A binder for the TmrB-like protein of Gammaproteobacteria faces a site of mixed chemistry. Strand backbones offer hydrogen bonds with strict geometry, hydrophobic side chains offer surface to bury, and nearby charged groups are costly to take out of water without a partner. Here a 68-residue minibinder, with a strand between two helices, is varied against that site. All structures and binding outcomes below are computed predictions, and none is an experimental measurement.

Target sequence: MQLHQQKGMISLSPPTICNSAEEIGFVVKETVPMPASGDYQDLPLWRGLTIAAVREIRRNYSQDIIIPMTLVHPDYLTEILDGVRRIDDQLLHIFLTLNEDLLRHRIANQTMHPDPNRNAEIREWRLANVARCLAARERLPCTTRVLDSGAHTSDELAAMVLDGIDGRT

Starting binder: MSPREREKRRIRRLRRRAFRRAFRTFRRVVRALRGGRGNILIINFVDGQPGPYPDPQEVFIEMLRDLK

Folding the sequences together gives this model.
Amino acid sequence: MQLHQQKGMISLSPPTICNSAEEIGFVVKETVPMPASGDYQDLPLWRGLTIAAVREIRRNYSQDIIIPMTLVHPDYLTEILDGVRRIDDQLLHIFLTLNEDLLRHRIANQTMHPDPNRNAEIREWRLANVARCLAARERLPCTTRVLDSGAHTSDELAAMVLDGIDGRT
Amino acid sequence: MSPREREKRRIRRLRRRAFRRAFRTFRRVVRALRGGRGNILIINFVDGQPGPYPDPQEVFIEMLRDLK
């Protein structure tokens, strides 16, 4: 992009590329039939597209790539991590966990919809999944860095993530 | 503005409030990595296995779009 060496752009670092696997999932959900579960994460198509997006971004850009995920299924997570590592072994995987009591407390006190009946349905669904989400951490690869998000401020968590990157080199 | 549009805006505000801490953490990491070191960083948030009702995922997606 030739922006002027535009108007001070030379003094700026290139922006980090944020590749949301969940945005890919939203597109997939609107494009192809969903499995009986209704979960696009069960589709090999979604896992393959998530990996392919990283490959194409790395091929065309040199910036850092950040991929936020809500995926906790250990087989699917391993598949994606392995696929990404084959593209570039400078992969760091961070898993932000939360104490069970604190997670349940936050879900119980969060409002996700103005309709009380709809909000209650969302809360029940999230509470029913707490144990499964927390159990996933027991099956994480040994290379995954687990950080307790309930024990730290947002600034401290960000600093810990950055230290993990520096410590790798 | 239609009643439907007002409801969608209210839903978005409520959900942004609910996930504010996760979004703040992610945003700080993104801004701190503007140095272009060629890393790939995958960050998992514990809040969520999606289901047939992926409302938390949609809020997370919207928050990420606001970041960009």
């Amino acid at each position: 992009m030739q922006l002027h060496q535009q108007k001070g752009m030379i003094s700026l670092s290139p922006p980090t590329i944020c590749n949301s696997a969940e945005e890919i999932g939203f597109v997939v959900k609107e494009t192809v039939p969903m499995p009986a579960s209704g979960d696009y994460q069960d589709l090999p198509l979604w896992r393959g597209l998530t990996i392919a997006a990283v490959r194409e971004i790395r091929r065309n850009y040199s910036q850092d790539i950040i991929i936020p995920m809500t995926l906790v299924h250990p087989d699917y997570l391993t598949e994606i991590l392995d696929g990404v590592r084959r593209i570039d072994d400078q992969l760091l995987h961070i898993f932000l966990t939360l104490n069970e009591d604190l997670l349940r407390h936050r879900i119980a006190n969060q409002t996700m919809h103005p309709d009380p009946n709809r909000n209650a349905e969302i809360r029940e669904w999230r509470l029913a999944n707490v144990a499964r989400c927390l159990a996933a951490r027991e099956r994480l690869p040994c290379t995954t860095r687990v950080l307790d998000s309930g024990a730290h401020t947002s600034d401290e968590l960000a600093a810990m993530v950055l230290d993990g990157i520096d410590g790798r080199t | 503005m239609s009643p439907r549009e007002r409801e969608k805006r209210r839903i978005r505000r409520l959900r942004r409030r609910a996930f504010r801490r996760a979004f703040r953490t992610f945003r700080r990491v993104v801004r701190a990595l503007r140095g272009g070191r060629g890393n790939i960083l995958i960050i998992n948030f514990v809040d969520g296995q999606p289901g047939p009702y992926p409302d938390p995922q949609e809020v997370f997606i919207e928050m990420l779009r606001d970041l960009k």

Each mutant is made from and compared with the template, the best design so far. Substituted residues belong to the binder, and the partners they contact belong to the target.

## Mutant 1: V29L and G38S

Val29, in the first helix, rests against target Ala158 and Val161, while the backbone of loop residue Gly38 hydrogen-bonds to Arg58 and Asp64. With V29L and G38S, predicted binding is reduced. The binder cannot be placed reliably, so new contacts are unknown. Leucine may crowd the helix contact, or serine may restrict the loop.

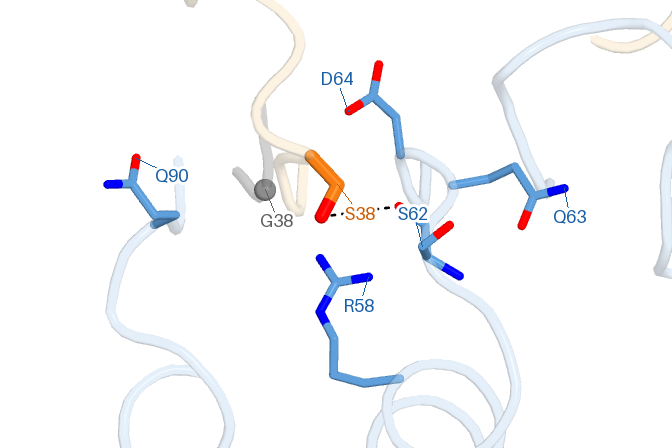
G38S near target Arg58, Ser62 and Asp64, with the old residue gray, the new one orange and the target blue. Dashes in these pictures mark polar contacts in a single prediction; the discussion ignores those that don't recur across predictions.

## Mutant 2: F26L

F26L replaces a first-helix ring that lies against target Ile66 and Pro68. Predicted binding is improved, and this mutant becomes the template. Leu26 keeps only the Pro68 contact, while binder Tyr53 gains one with target Trp125. The smaller hydrophobic side chain may let the binder settle more comfortably.

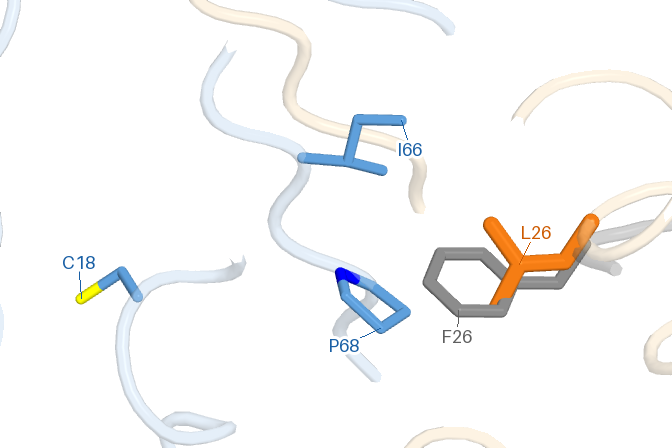
F26L beside target Cys18, Ile66 and Pro68.

## Mutant 3: R37T and K68Q

In the loop before the strand, Arg37 forms a salt bridge with target Asp166 and a hydrogen bond with Thr169; terminal Lys68 has no stable partner. R37T and K68Q together improve predicted binding and are carried forward. Thr37 meets Ser62 and bonds through its backbone to Asp64, while Gln68 grazes target residues 15 to 18. Binder Gly36 also gains a backbone bond to Asp64, suggesting a better seated loop, although neither substitution can be credited alone.

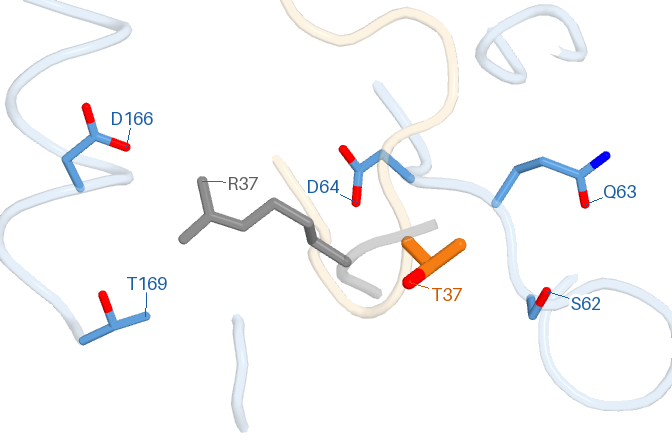
R37T with target Ser62, Asp64, Asp166 and Thr169.

## Mutant 4: R24L and F45W

R24L replaces a first-helix arginine that touches target Ser154 and pairs with Asp155, and F45W enlarges a strand residue lying against Pro68 and Leu96. Predicted binding is reduced, so the template stands. Trp45 keeps the old contacts, whereas Leu24 only brushes Ser154. The lost salt bridge is a plausible cost, though the larger ring may contribute.

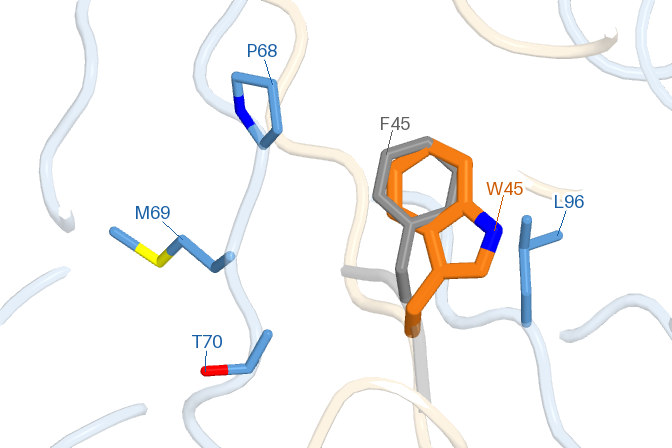
F45W among target Pro68, Met69, Thr70 and Leu96.

## Mutant 5: R28N and Y53I

Arg28, in the first helix, pairs with target Asp155 and touches Ala158. Loop residue Tyr53 lies against Met112, Ile122, Trp125 and Arg126, hydrogen-bonding to the last. R28N with Y53I greatly reduces predicted binding and leaves no dependable model of the complex. Asparagine cannot make the salt bridge, nor can isoleucine offer a polar side-chain contact, and either loss could matter.

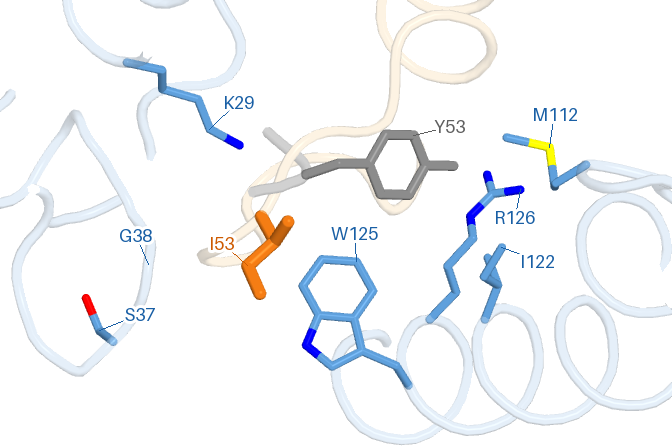
Y53I near target Met112, Ile122, Trp125 and Arg126.

## Mutant 6: I42Y and D47T

Strand residue Ile42 sits among target Ile67, Met69, Leu91 and His93, while Asp47, in the following loop, pairs with Arg106 and hydrogen-bonds to Ser149. After I42Y and D47T, predicted binding is sharply reduced. The binder's placement is uncertain. Tyrosine is probably too bulky for this largely hydrophobic space, and threonine also removes a complementary charge.

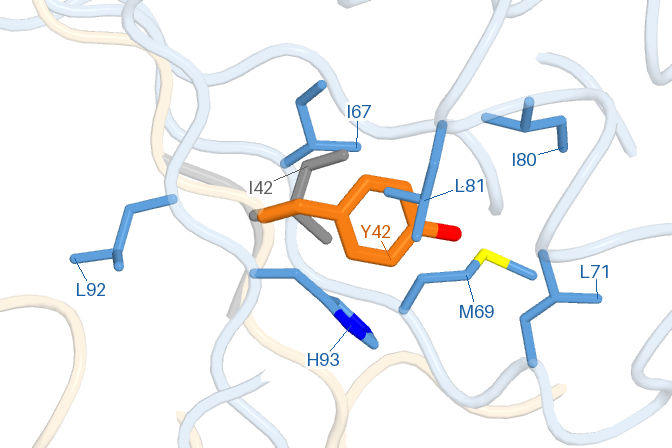
I42Y among target Ile67, Met69, Leu81 and His93.

## Mutant 7: R15L, Y53D and P56V

Arg15, in the first helix, touches target Met112 and bonds to its backbone. Binder Tyr53 occupies the patch around target Trp125, and Pro56, in the second helix, meets target Phe26 and Lys29. Predicted binding is improved by R15L, Y53D and P56V, and all three enter the template. Leu15 stays on Met112, Asp53 pairs with Arg118 while touching Ile122, and Val56 reaches Met112, His113 and Ile122. The new charge pair and the valine may together compensate for the tyrosine ring.

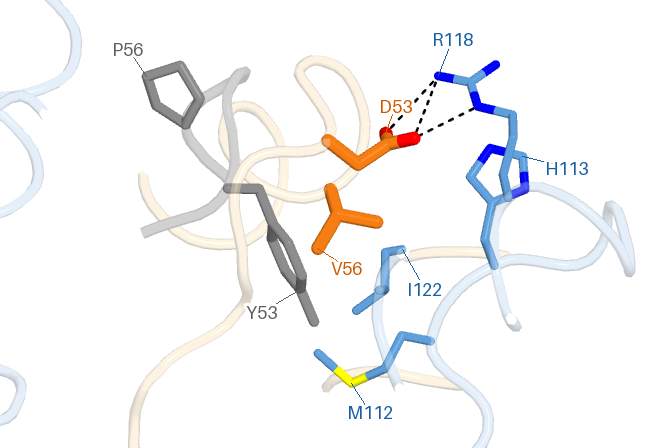
Y53D and P56V near target Met112, His113, Arg118 and Ile122, with the old binder overlaid on the new pose.

## Mutant 8: L14N, N39Y and D47E

Leu14, in the first helix, lies along target residues 111 to 114. Asn39 opens the strand, bonding to Arg58, Asp64 and Ile65, and binder Asp47 pairs with Arg106. L14N, N39Y and D47E leave predicted binding essentially unchanged and are not retained. Asn14 bonds to the Met112 backbone but loses His113 and Pro114. Tyr39 keeps its backbone bonds and reaches Gln90, Ile165 and Arg168, and Glu47 preserves the salt bridge. Gains and losses may cancel.

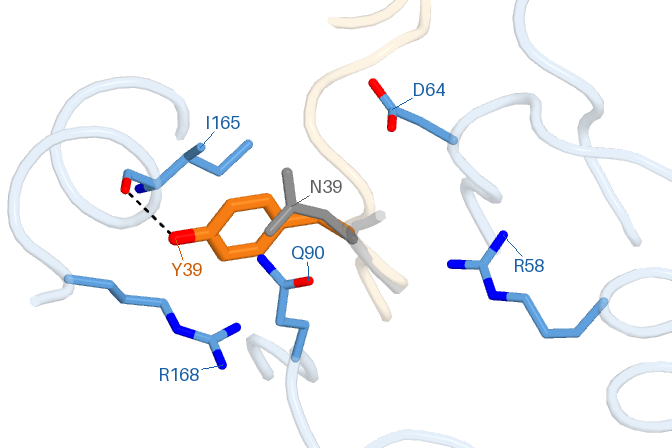
N39Y with target Arg58, Asp64, Gln90, Ile165 and Arg168.

## Mutant 9: R28K

R28K exchanges the basic side chain that contacts target Asp155 and Ala158. Predicted binding is about the same, and the template keeps arginine. Lys28 reproduces both contacts, including the salt bridge, which suggests that either positive group serves here.

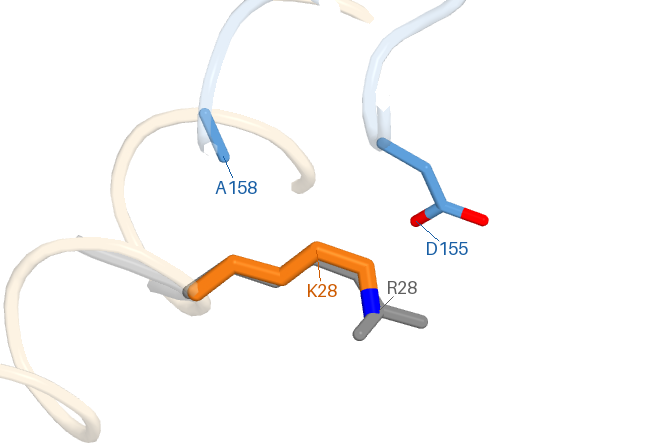
R28K beside target Asp155 and Ala158.

## Mutant 10: G36L, T37Y and P54Y

Loop residues Gly36 and Thr37 bond through their backbones to target Asp64, while Pro54, at the start of the second helix, skims target Phe26 and Arg118. With G36L, T37Y and P54Y, predicted binding is greatly reduced. No trustworthy arrangement emerges. Added bulk may unseat the loop, or removing proline may disturb the start of the helix.

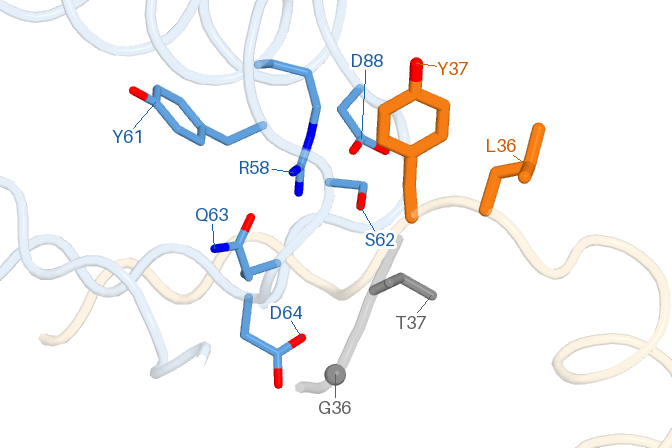
T37Y and G36L near target Arg58, Ser62, Gln63 and Asp64.

## Mutant 11: L33I and N39H

Leu33 ends the first helix against target Ile66, Leu162 and Ile165, and the Asn39 side chain bonds to Asp64. L33I and N39H make no appreciable difference to predicted binding, so the template is kept. Ile33 retains those hydrophobic partners and adds Thr16 and Asp64, while His39 touches Ile165 and preserves backbone bonds to Asp64 and Ile65. As with tyrosine, position 39 seems to depend mainly on its backbone.

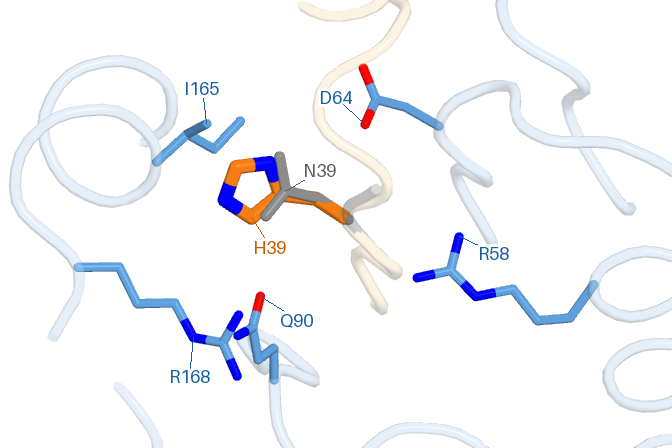
N39H with target Arg58, Asp64 and Ile165.

## Mutant 12: D47E and D66E

D47E lengthens the acid paired with target Arg106, and D66E lengthens a second-helix acid that has no regular partner. Predicted binding is effectively unchanged, and neither is adopted. Glu47 keeps the salt bridge and touches Leu98, while Glu66 remains unengaged. Position 47 apparently accepts either length of acid.

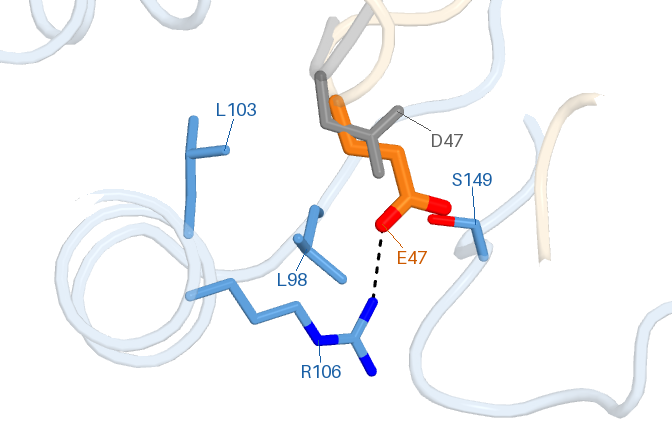
D47E near target Leu98, Leu103, Arg106 and Ser149.

## Mutant 13: V29A, L41R and R65I

Val29 contacts target Ala158 and Val161, and strand residue Leu41 nestles among Ile66, Leu92, Ile94 and Val161. Arg65, in the second helix, pairs with Glu23. Combining V29A, L41R and R65I reduces predicted binding severely, and the complex is too uncertain to assign contacts. Burying a charge at position 41 is a likely cause, but the smaller residue at 29 and the lost salt bridge cannot be excluded.

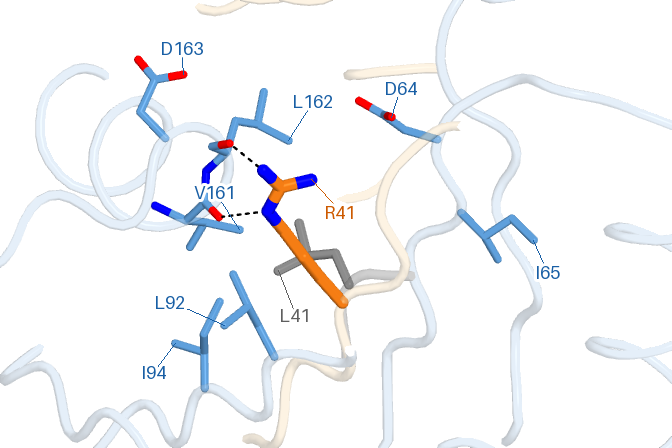
L41R among target Ile65, Leu92, Ile94 and Val161.

## Mutant 14: G48L and R65N

G48L adds a side chain where the loop just reaches target Thr70, and R65N replaces the arginine paired with Glu23. Predicted binding is improved, making this mutant the template. Leu48 still only grazes Thr70, while Asn65 hydrogen-bonds to Asn19 and Glu23. Binder Asn44 and Gln49 gain bonds to the target backbone at Met69 and Thr70, respectively, although Phe45 loses its own to Met69. The benefit may come from the asparagine, an adjusted loop, or both.

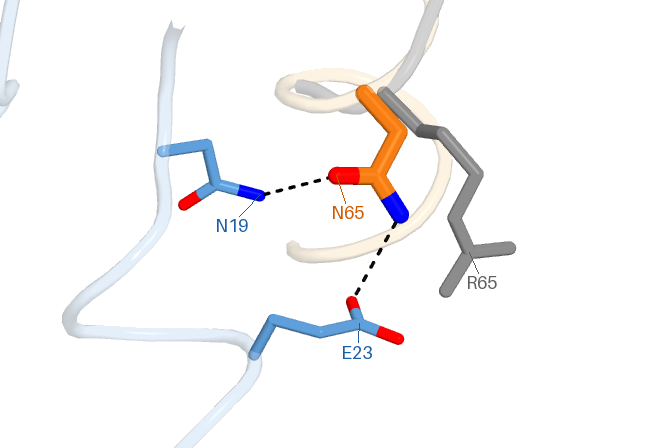
R65N beside target Asn19 and Glu23.

## Mutant 15: R34Y

Arg34, just beyond the first helix, leans on target Pro15. R34Y alone greatly reduces predicted binding. Tyr34 finds no lasting partner, and binder Leu33 loses its backbone bond to target Thr16. These modest losses do not fully explain so large an effect.

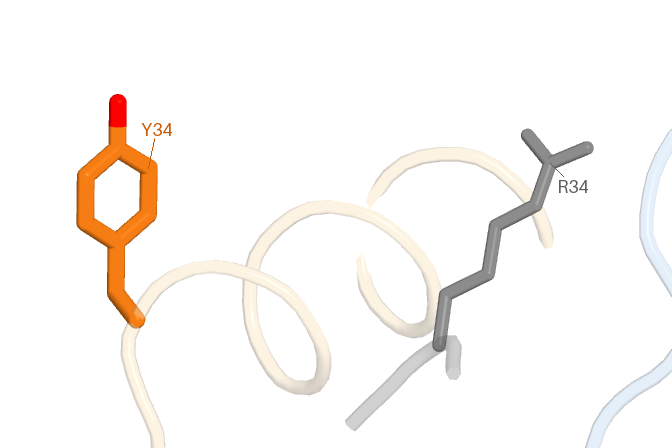
R34Y with the old binder overlaid on the new pose and no target residue close enough to draw.

## Mutant 16: V46R and Q68R

Val46, just past the strand, contacts target Phe95, Thr97, Leu98 and Cys133 and pairs its backbone with Leu96; terminal Gln68 touches Cys18. With V46R and Q68R, predicted binding is much reduced. The binder docks differently, with Arg46 now at Ser62 and Asp64 and Arg68 lacking a consistent partner. The largely nonpolar site of the valine probably disfavors arginine, although the substitutions are not separated.

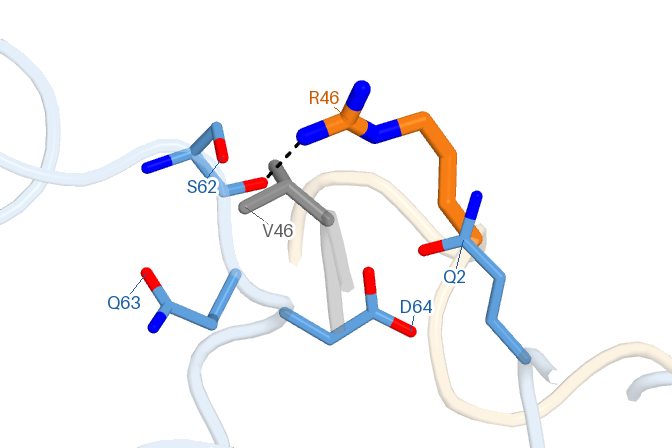
V46R near target Ser62, Gln63 and Asp64, with the old binder overlaid on the new pose.

## The preferred design and its interface

Mutant 14 is the best design overall. It carries R15L, F26L, R37T, G48L, Y53D, P56V, R65N and K68Q, its interface is modelled with confidence, and its predicted binding is greatly improved over the start.

Final binder: MSPREREKRRIRRLLRRAFRRAFRTLRRVVRALRGGTGNILIINFVDLQPGPDPDVQEVFIEMLNDLQ

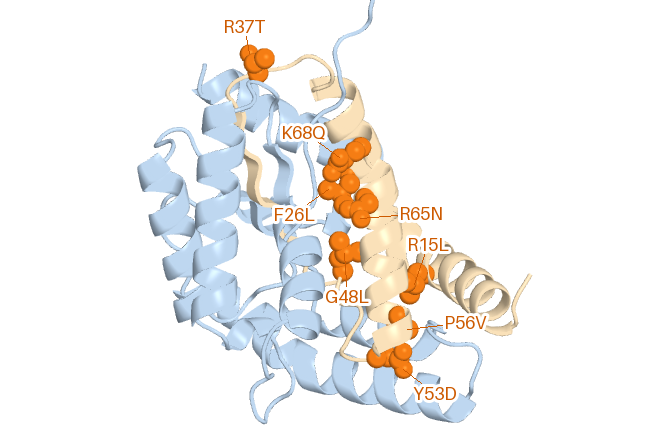
The final complex, with the target pale blue, the binder pale orange and side chains that differ from the start as orange spheres.

The predictions favor a binder whose strand, residues 39 to 45, pairs with the target backbone on both sides, along Ile65 to Met69 and Leu92 to Leu96. Aliphatic side chains at binder positions 40 to 43 and 46 cover the adjoining hydrophobic surface, supported by leucine at 26, valine at 29 and leucine or isoleucine at 33.

Around this core, they favor a positive charge at binder position 28 for target Asp155, acids at 47 and 53 for Arg106 and Arg118, and a hydrogen-bonding residue at 65 for Asn19 and Glu23. Arginine is preferred to tyrosine at 34. Charges at 41 or 46, a large ring at 42 and bulk at 36 and 37 appear best avoided, though these cautions rest on mutants with several substitutions.